Mutations in a nanobody directed at a nicotinamidase-related amidase

The target is a nicotinamidase-related amidase from the Terrabacteria group.

Target sequence: MNIALLIIDVQEAFIGQRRGEQGYSNTFEYINETAALFRKAHKPVIIVRDIEGGDDENFQNVKELNVEDSDIEVLKEFSNSFWRTNLEEILKERNVDFVVLCGNAAEHCVLATYNGADERGYGVAMLQNGIFALHPNGLLDIFNNRSVISYQVISYMLNNL

Starting nanobody, numbered sequentially like the target: EVQLVESGGGLVQPGGSLRLSCAASGFTVEYFILAWFRQAPGKEREGVSGILSLVDKTYYADSVKGRFTISSDNAKNTVYLQMNSLRPEDTAVYYCARILSFRGIKRNVVDADYWGKGTLVTVSS

Backbone model:
Amino acid sequence: MNIALLIIDVQEAFIGQRRGEQGYSNTFEYINETAALFRKAHKPVIIVRDIEGGDDENFQNVKELNVEDSDIEVLKEFSNSFWRTNLEEILKERNVDFVVLCGNAAEHCVLATYNGADERGYGVAMLQNGIFALHPNGLLDIFNNRSVISYQVISYMLNNL
Amino acid sequence: EVQLVESGGGLVQPGGSLRLSCAASGFTVEYFILAWFRQAPGKEREGVSGILSLVDKTYYADSVKGRFTISSDNAKNTVYLQMNSLRPEDTAVYYCARILSFRGIKRNVVDADYWGKGTLVTVSS
């Protein structure tokens, strides 16, 4: 199974003002530690940025995201990270058949990308504790209706394969 | 197999122009970030410009902004670097690369998927 991590829209303009919120740092701990697992296992880490509103400093990734030189950048202008982007070409070239999603936001771009992956035949799951929701109960509906994977399961799979 | 083949280098006088070409095979240039790097003798390789034509995104290093223009002809699967108002300090071997992120150009990071062999540009009176 060739797995990749997609980190979606963790950009200053979208989530930077949430730094004071309870859980902000914890969510990035899960994102960053999961990305580290993928890199150590030589699995692709793909960082998606939405540039519909521009690509100035406000649309860069927040400083809390650990970015490495080996990470792949995908730029999008719509909610679905597959739509009018090079994401599928990147995944095909690397023979990826399963994607783990994290980032922002559960109800919008993460969900749209989940459905995009599923409809294209990828295995797909959302990273537990690695996703920001726009609304207080936004994760509950997603969690009940979409596949979720934990850091612990990923760690076991990548360290014992 | 992926190949990147640069051409168009040569000797030119200061103030002159050259157009470099990077012909790609084994992948479709439209969908990937193509970049130019250059390395002068005794210096580290530095990023010059990059393009992702799929979303019309380009990047230019400050030292070449306004003088160099990167473009793509997707029908020919080729990326170009139009270099105008050339200066002696532009003398270098110019390399085409397929890179993972525009960060690679900004930070002069050489973690590229694929490199061409380079084409020499000499700006001298």
């Amino acid at each position: 199974m060739n797995i990749a991590l997609l980190i979606i829209d963790v950009q200053e303009a979208f989530i930077g003002q949430r730094r004071g919120e309870q859980g902000y740092s914890n969510t990035f701990e899960y994102i960053n530690e999961t990305a580290a697992l993928f890199r150590k296992a030589h699995k692709p880490v793909i960082i998606v940025r939405d540039i519909e509103g521009g690509d100035d400093e406000n649309f860069q990734n927040v400083k809390e995201l650990n970015v490495e030189d080996s990470d792949i950048e995908v730029l999008k202008e719509f909610s679905n990270s597959f739509w009018r982007t090079n994401l599928e070409e990147i995944l095909k070239e690397r023979n990826v058949d399963f994607v783990v999603l994290c980032g922002n936001a559960a109800e919008h771009c993460v969900l749209a990308t989940y459905n995009g992956a599923d409809e294209r035949g990828y295995g797909v799951a959302m990273l537990q504790n690695g996703i920001f929701a726009l609304h207080p109960n936004g994760l509950l509906d997603i969690f009940n209706n979409r596949s979720v994977i934990s850091y612990q399961v990923i760690s076991y799979m990548l360290n014992n394969l | 197999e992926v190949q990147l083949v640069e051409s168009g280098g040569g000797l030119v006088q200061p103030g002159g122009s050259l157009r470099l070409s990077c012909a790609a095979s084994g992948f479709t240039v439209e969908y990937f970030i193509l970049a130019w790097f250059r390395q002068a003798p005794g210096k580290e390789r530095e990023g010059v410009s990059g393009i992702l034509s799929l979303v019309d995104k380009t990047y230019y290093a400050d030292s070449v902004k306004g003088r160099f223009t990167i473009s793509s002809d997707n029908a020919k699967n080729t990326v170009y670097l139009q270099m105008n108002s050339l200066r002696p300090e532009d003398t270098a071997v110019y390399y085409c690369a397929r890179i993972l992120s525009f960060r690679g150009i900004k930070r002069n990071v050489v973690d590229a998927d694929y490199w061409g062999k380079g084409t020499l540009v000499t700006v001298s009176s």

All structures and binding outcomes here are computed predictions, untested by experiment.

1. The first variant has leucine in place of the nanobody's Ile33 (CDR1) and glycine in place of Arg107 (CDR3). Predicted binding is essentially unchanged, and the starting design is kept. Ile33 only grazes target Glu73, and leucine finds no lasting partner. Glycine gives up the salt bridge from Arg107 to target Asp69, which suggests that this charge pair is dispensable.

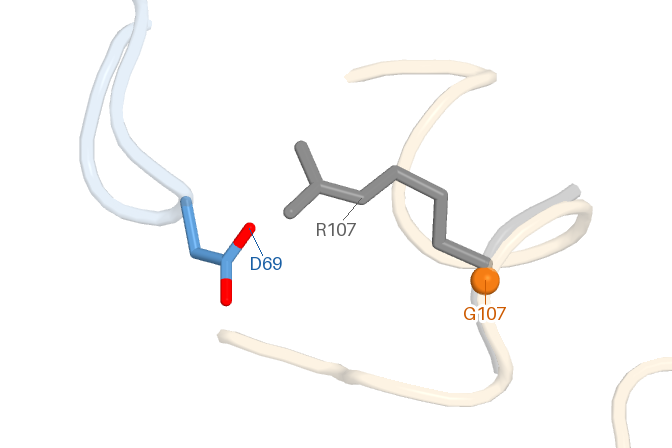
Glycine in place of Arg107 near target Asp69, with the old side chain in gray, the new in orange and target residues in blue. Throughout, dashed lines are the polar contacts of just the one model drawn; the text follows the consensus of the predictions, so the two can differ.

2. The nanobody takes threonine in place of Ile33, arginine in place of Leu54 (CDR2), and, in CDR3, tyrosine in place of Phe102 and lysine in place of Arg103. The modelled interaction gets weaker. The pose shifts, and Arg54 trades leucine's packing on target Thr85 and Asn86 for a salt bridge to Glu77 and hydrogen bonds to the Leu75 and Arg84 backbone. The other new residues make no stable contact, so CDR3 loses part of its hold on target Val67, Glu68, Asp71, Glu73 and Leu75, probably outweighing the new bonds.

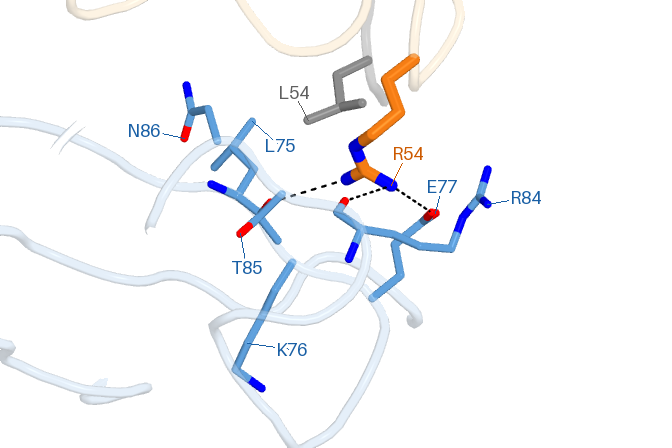
Arginine in place of Leu54, with target Leu75, Glu77, Arg84, Thr85 and Asn86.

3. CDR2 receives methionine in place of Leu52, asparagine in place of Leu54, leucine in place of Val55 and arginine in place of Lys57. The predicted loss is large, and no reliable binding arrangement emerges. In the starting design, Val55 and Lys57 rest on target Leu75, Lys57 pairs with target Asp55, and Leu54 covers target Thr85 and Asn86. This patch may depend on exact side-chain shape, but no single mutation can be blamed.

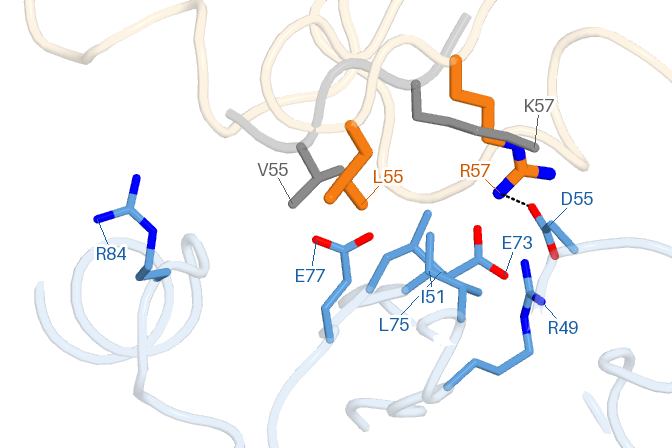
Arginine in place of Lys57 and leucine in place of Val55, near target Ile51, Asp55 and Leu75.

4. With phenylalanine in place of both Leu54 and Leu100, and threonine in place of Ser101, the nanobody is predicted to bind far more weakly. The model cannot place it with confidence. The original Leu100 lies against target Ser70 and Ile72 and bonds backbone to backbone with Glu73, which also hydrogen-bonds to the nanobody's Ser101. Such pairing needs a close approach, which bulkier side chains could obstruct.

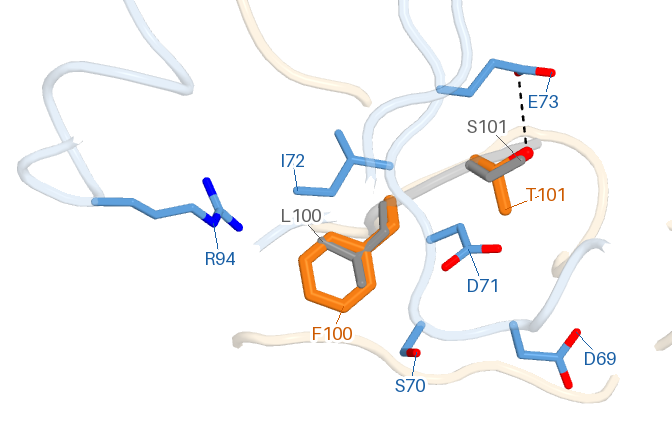
Phenylalanine in place of Leu100 and threonine in place of Ser101, beside target Ser70, Ile72 and Glu73.

5. This variant has leucine in place of Tyr31 in CDR1, with isoleucine in place of Val109 and arginine in place of Asp111 in CDR3. The result is a predicted gain, and it becomes the best design so far. Leu31 preserves the backbone hydrogen bond to target Asn86 and the packing on Glu89. Ile109 settles against target Asp69, which valine hardly reached, and Arg111 rests on target Ser70. The nanobody's Arg103 takes over the Asp69 salt bridge from Arg107. Replacing a negative charge beside this acidic loop plausibly helps, though the mutations are not tested separately.

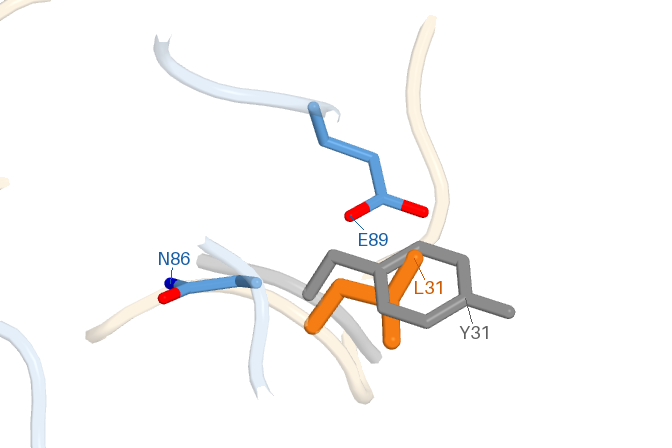
Leucine in place of Tyr31, with target Asn86 and Glu89.

6. The new best design receives glycine in place of Phe32, methionine in place of both Val55 and Arg98, and lysine in place of Arg111. These mutations are predicted to destabilize the complex severely, leaving its geometry uncertain. Target Glu93 stands to lose both the ring of Phe32 and its salt bridge with Arg98. The contacts of Val55 with target Ile51 and of Arg111 with target Ser70 are also at stake, so the cause is unresolved.

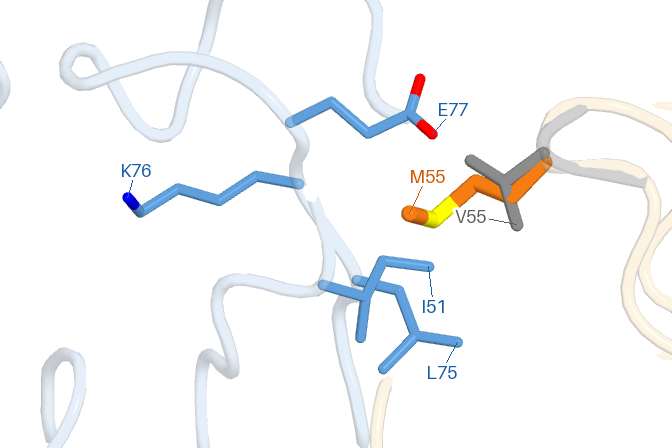
Methionine in place of Val55, laid onto the earlier design's pose near target Ile51, Leu75, Lys76 and Glu77.

7. Histidine in place of Leu31, lysine in place of Arg103 and valine in place of Ile109 have a negative predicted effect. His31 keeps leucine's contacts and adds a hydrogen bond to target Glu89. Lys103, however, abandons target Val67, Glu68 and Asp69 for a hydrogen bond to Gln60, while Val109 draws back from Asp69. Lysine retains the charge but lacks arginine's broad guanidinium group, which this loop seems to favor.

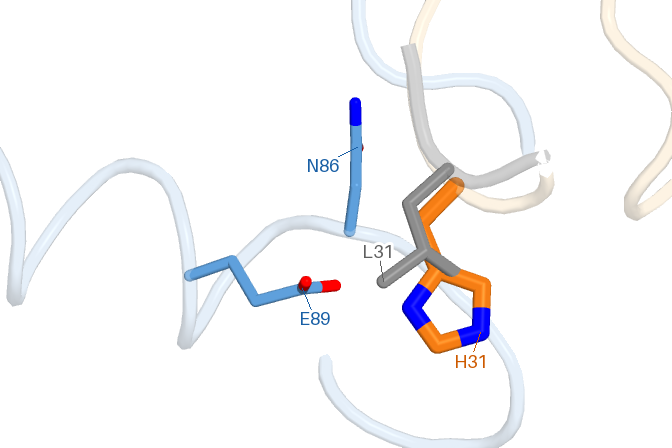
Histidine in place of Leu31, with target Asn86 and Glu89.

8. Here the nanobody carries alanine in place of Ile33, isoleucine in place of Leu52 and tyrosine in place of Leu54. The modelled interaction gets much weaker, with no dependable placement on the target. Ile33 and Leu52 merely brush target Glu73 and Leu75, respectively, whereas Leu54 sits against Thr85 and Asn86. A poor fit of tyrosine there is plausible, although the other mutations could disturb the loops themselves.

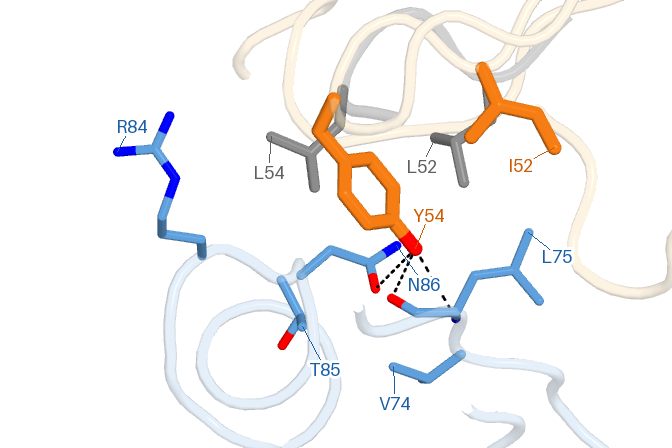
Tyrosine in place of Leu54 and isoleucine in place of Leu52, near target Leu75, Thr85 and Asn86.

9. Tyrosine in place of Lys57 and lysine in place of Phe102 bring a large predicted loss. No trustworthy model of the complex results. Both original side chains lie against target Leu75; Lys57 also pairs with target Asp55, and the Phe102 backbone bonds to target Glu73. Exchanging an aromatic ring for a charged group beside a hydrophobic leucine could be costly, as could losing the salt bridge.

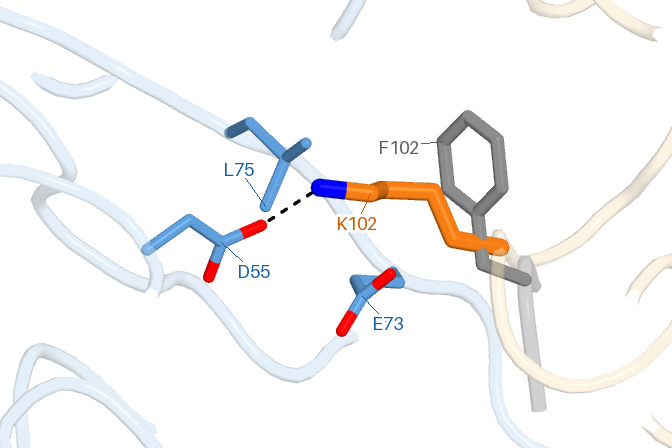
Lysine in place of Phe102, with target Asp55, Glu73 and Leu75.

10. Given arginine in place of Leu31 and glycine in place of Leu54, the nanobody is predicted to bind much more weakly. Arg31 adds a salt bridge to target Glu89 and a hydrogen bond to the Thr85 backbone. Gly54 has no side chain to cover target Thr85 and Asn86, and Arg103 loses its salt bridge to target Asp69. The added polar bonds apparently cannot offset these losses.

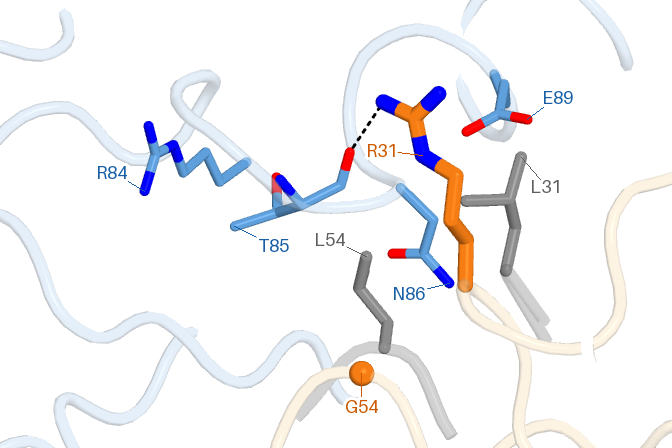
Arginine in place of Leu31 and glycine in place of Leu54, with target Thr85, Asn86 and Glu89.

11. This variant combines phenylalanine in place of Leu31, glycine in place of Leu54, leucine in place of Phe102 and asparagine in place of Arg111. The predicted effect is strongly negative, and the nanobody's position is undetermined. The replaced residues touch target Glu89, Thr85, Leu75 and Ser70, respectively, so all three loops are disturbed. Gly54 is shared with variant 10, making it a suspect without isolating it.

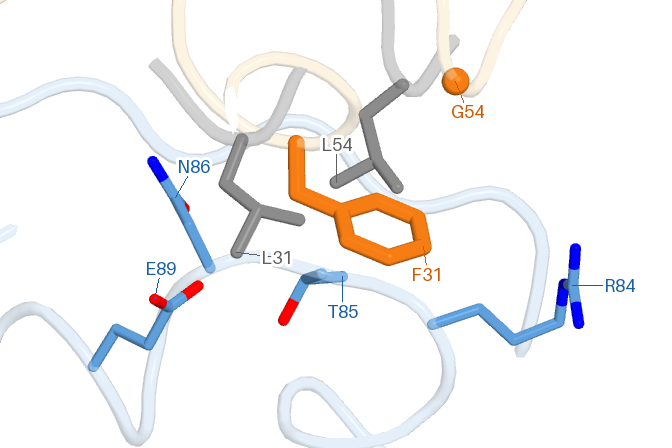
Phenylalanine in place of Leu31 and glycine in place of Leu54, near target Thr85, Asn86 and Glu89.

12. With tyrosine in place of Lys57 and glutamine in place of Lys106 (CDR3), the modelled interaction gets stronger, and this variant becomes the best design so far. Tyr57 replaces the salt bridge to target Asp55 with a hydrogen bond and packing, while staying against Leu75. Position 106 has no persistent contact either way, and Arg111 gains packing on target Asp69. Since tyrosine is accommodated here, Lys102 is the likelier cause of the loss in variant 9.

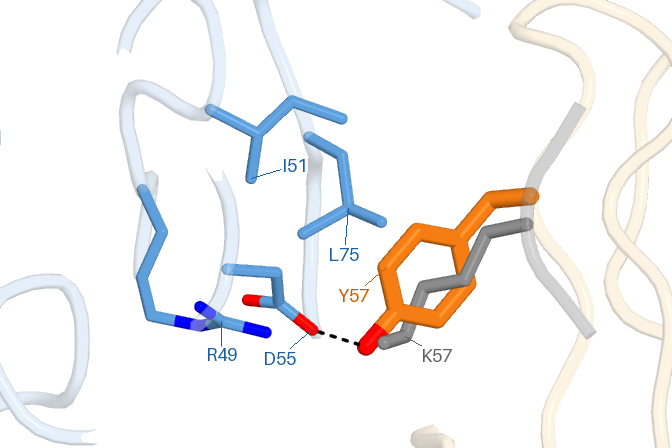
Tyrosine in place of Lys57, with target Arg49, Ile51, Asp55 and Leu75.

13. That design receives arginine in place of Leu31, serine in place of Tyr57, tryptophan in place of Phe102 and lysine in place of Arg103. Predicted binding weakens sharply. Arg31 reaches the backbone of target Thr85 but leaves Glu89, and the unchanged Leu54 loses its packing. Ser57 and Lys103 make no lasting contact, and Trp102 keeps only the backbone bond to target Glu73. Target Leu75 thus loses the rings at 57 and 102, probably part of the cost.

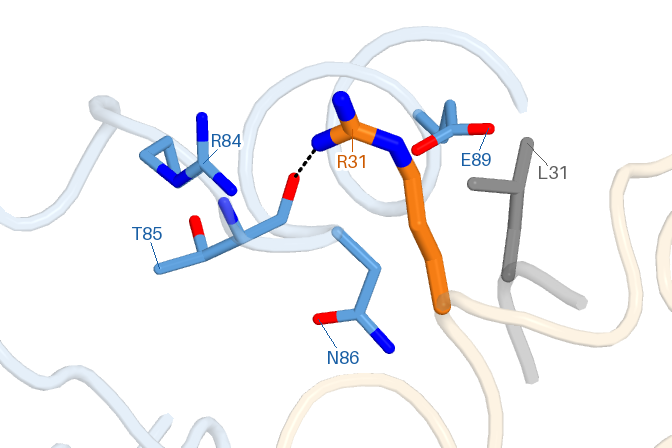
Arginine in place of Leu31, with target Arg84, Thr85, Asn86 and Glu89.

14. Tyrosine in place of Phe32 and serine in place of Arg111 are predicted to destabilize the complex. Tyr32 still lies against target Glu93 and adds a hydrogen bond to it, but the short Ser111 reaches neither target Asp69 nor Ser70. The nanobody's Asp113 also comes close to the like-charged Glu93. Losing the long, positive side chain at 111 is a reasonable explanation.

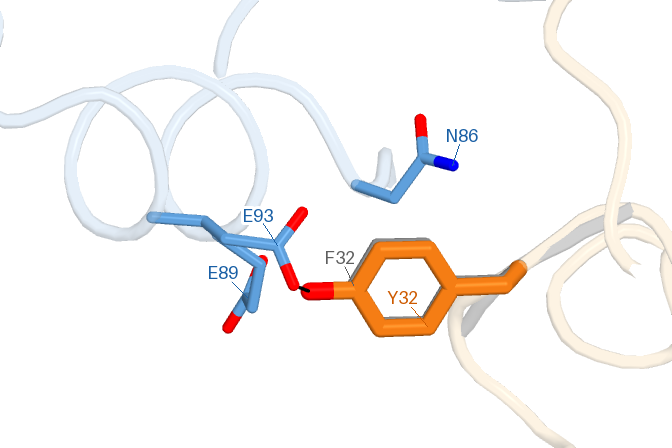
Tyrosine in place of Phe32, with target Asn86, Glu89 and Glu93.

15. The nanobody takes serine in place of Thr28 (CDR1), lysine in place of Tyr57, and, in CDR3, valine in place of Ile105 and glutamine in place of Arg107. It is predicted to bind more tightly and becomes the best design so far. Lys57 restores the salt bridge to target Asp55, albeit near the positive Arg49; the other mutated positions have no steady contact before or after. Phe32 gains packing on target Glu89 and Arg103 bonds to the target's Glu68 backbone, while Leu54 and Arg111 lose some packing. These mixed changes do not clearly explain the gain.

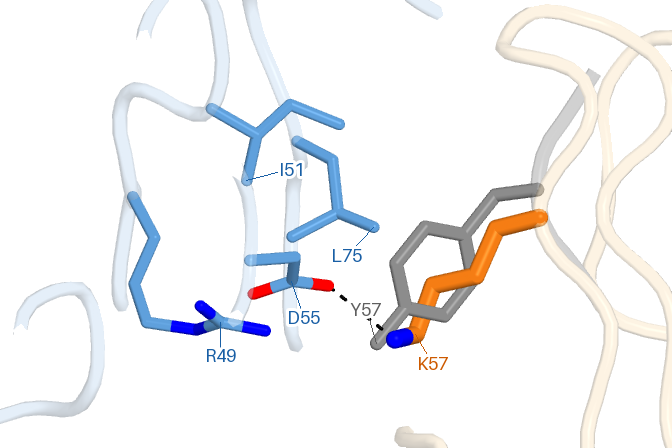
Lysine in place of Tyr57, with target Arg49, Ile51, Asp55 and Leu75.

16. Methionine in place of Leu31 and valine in place of Phe32 produce a large predicted loss. Met31 keeps leucine's contacts and adds packing on target Asn86, but Val32 only skims Asn86 and no longer covers Glu89. In CDR2, Leu52 and Val55 slip off target Leu75 and Ile51, respectively. Valine may be too small to seat CDR1 against the target helix.

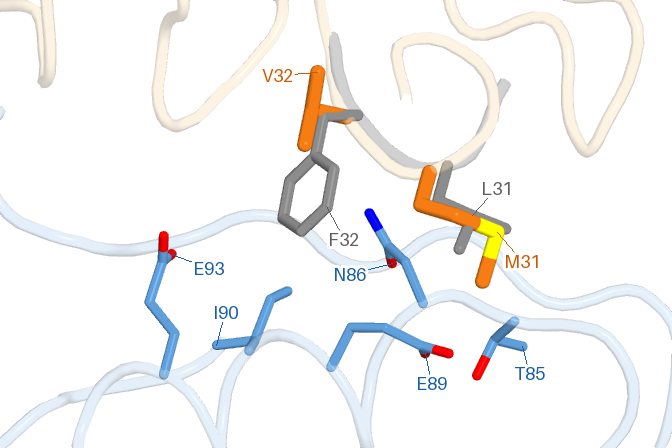
Methionine in place of Leu31 and valine in place of Phe32, with target Asn86, Glu89 and Glu93.

17. With glutamine in place of Ile33, tryptophan in place of Val55 and lysine in place of Ile109, the modelled interaction gets far weaker. Trp55 extends valine's contacts with target Ile51 and Leu75 to Lys76 and Glu77, but Leu54 leaves target Thr85 and Lys57 leaves target Leu75, suggesting that the large ring displaces its neighbors. Gln33 has no stable partner, and Lys109 loses the contact with target Asp69 despite its complementary charge.

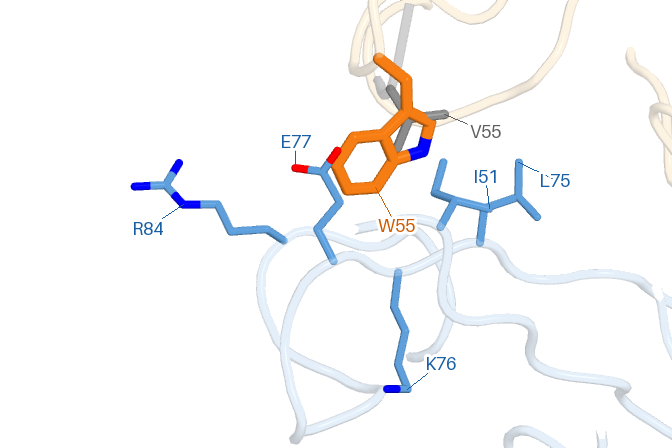
Tryptophan in place of Val55, with target Ile51, Leu75, Lys76 and Glu77.

The best design overall is variant 15, which builds on variants 5 and 12. It carries Ser28, Leu31, Val105, Gln106, Gln107, Ile109 and Arg111, with position 57 back at lysine. Its interface is modelled with confidence, and it is predicted to bind far more tightly than the starting nanobody.

Final sequence: EVQLVESGGGLVQPGGSLRLSCAASGFSVELFILAWFRQAPGKEREGVSGILSLVDKTYYADSVKGRFTISSDNAKNTVYLQMNSLRPEDTAVYYCARILSFRGVQQNIVRADYWGKGTLVTVSS

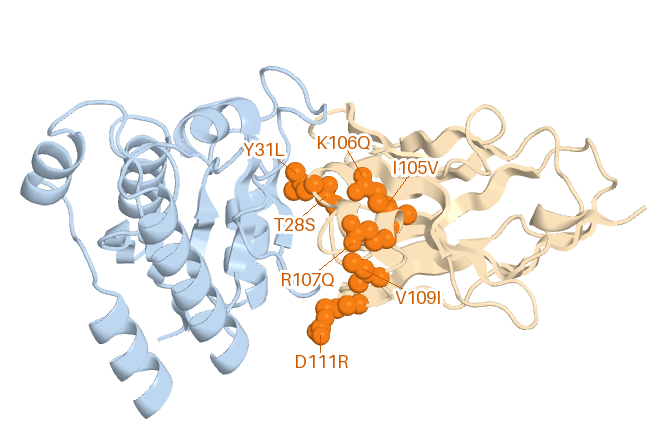
The whole final complex, with the target in pale blue, the nanobody in pale orange and side chains that differ from the start as orange spheres.

The predictions favor a binder that pairs with target Glu73 through Leu100, Ser101 and Phe102, and surrounds target Leu75 with Leu52, Val55, Phe102 and a long side chain at 57. Either lysine or tyrosine there also reaches target Asp55. Leucine at 54 suits target Thr85, and leucine at 31 with phenylalanine at 32 suits the helix bearing Asn86 and Glu89. The target's acidic loop around Asp69 favors arginine at 103 and 111 and isoleucine at 109, while Arg98 and Asp113 complement target Glu93 and Arg94.

Although mutations are always tested in combination, the predictions consistently disfavor variants that replace Leu54, Phe32 or Phe102, enlarge Val55, or put lysine at 103. They give little reason to pursue extra hydrogen bonds or salt bridges at the expense of existing packing.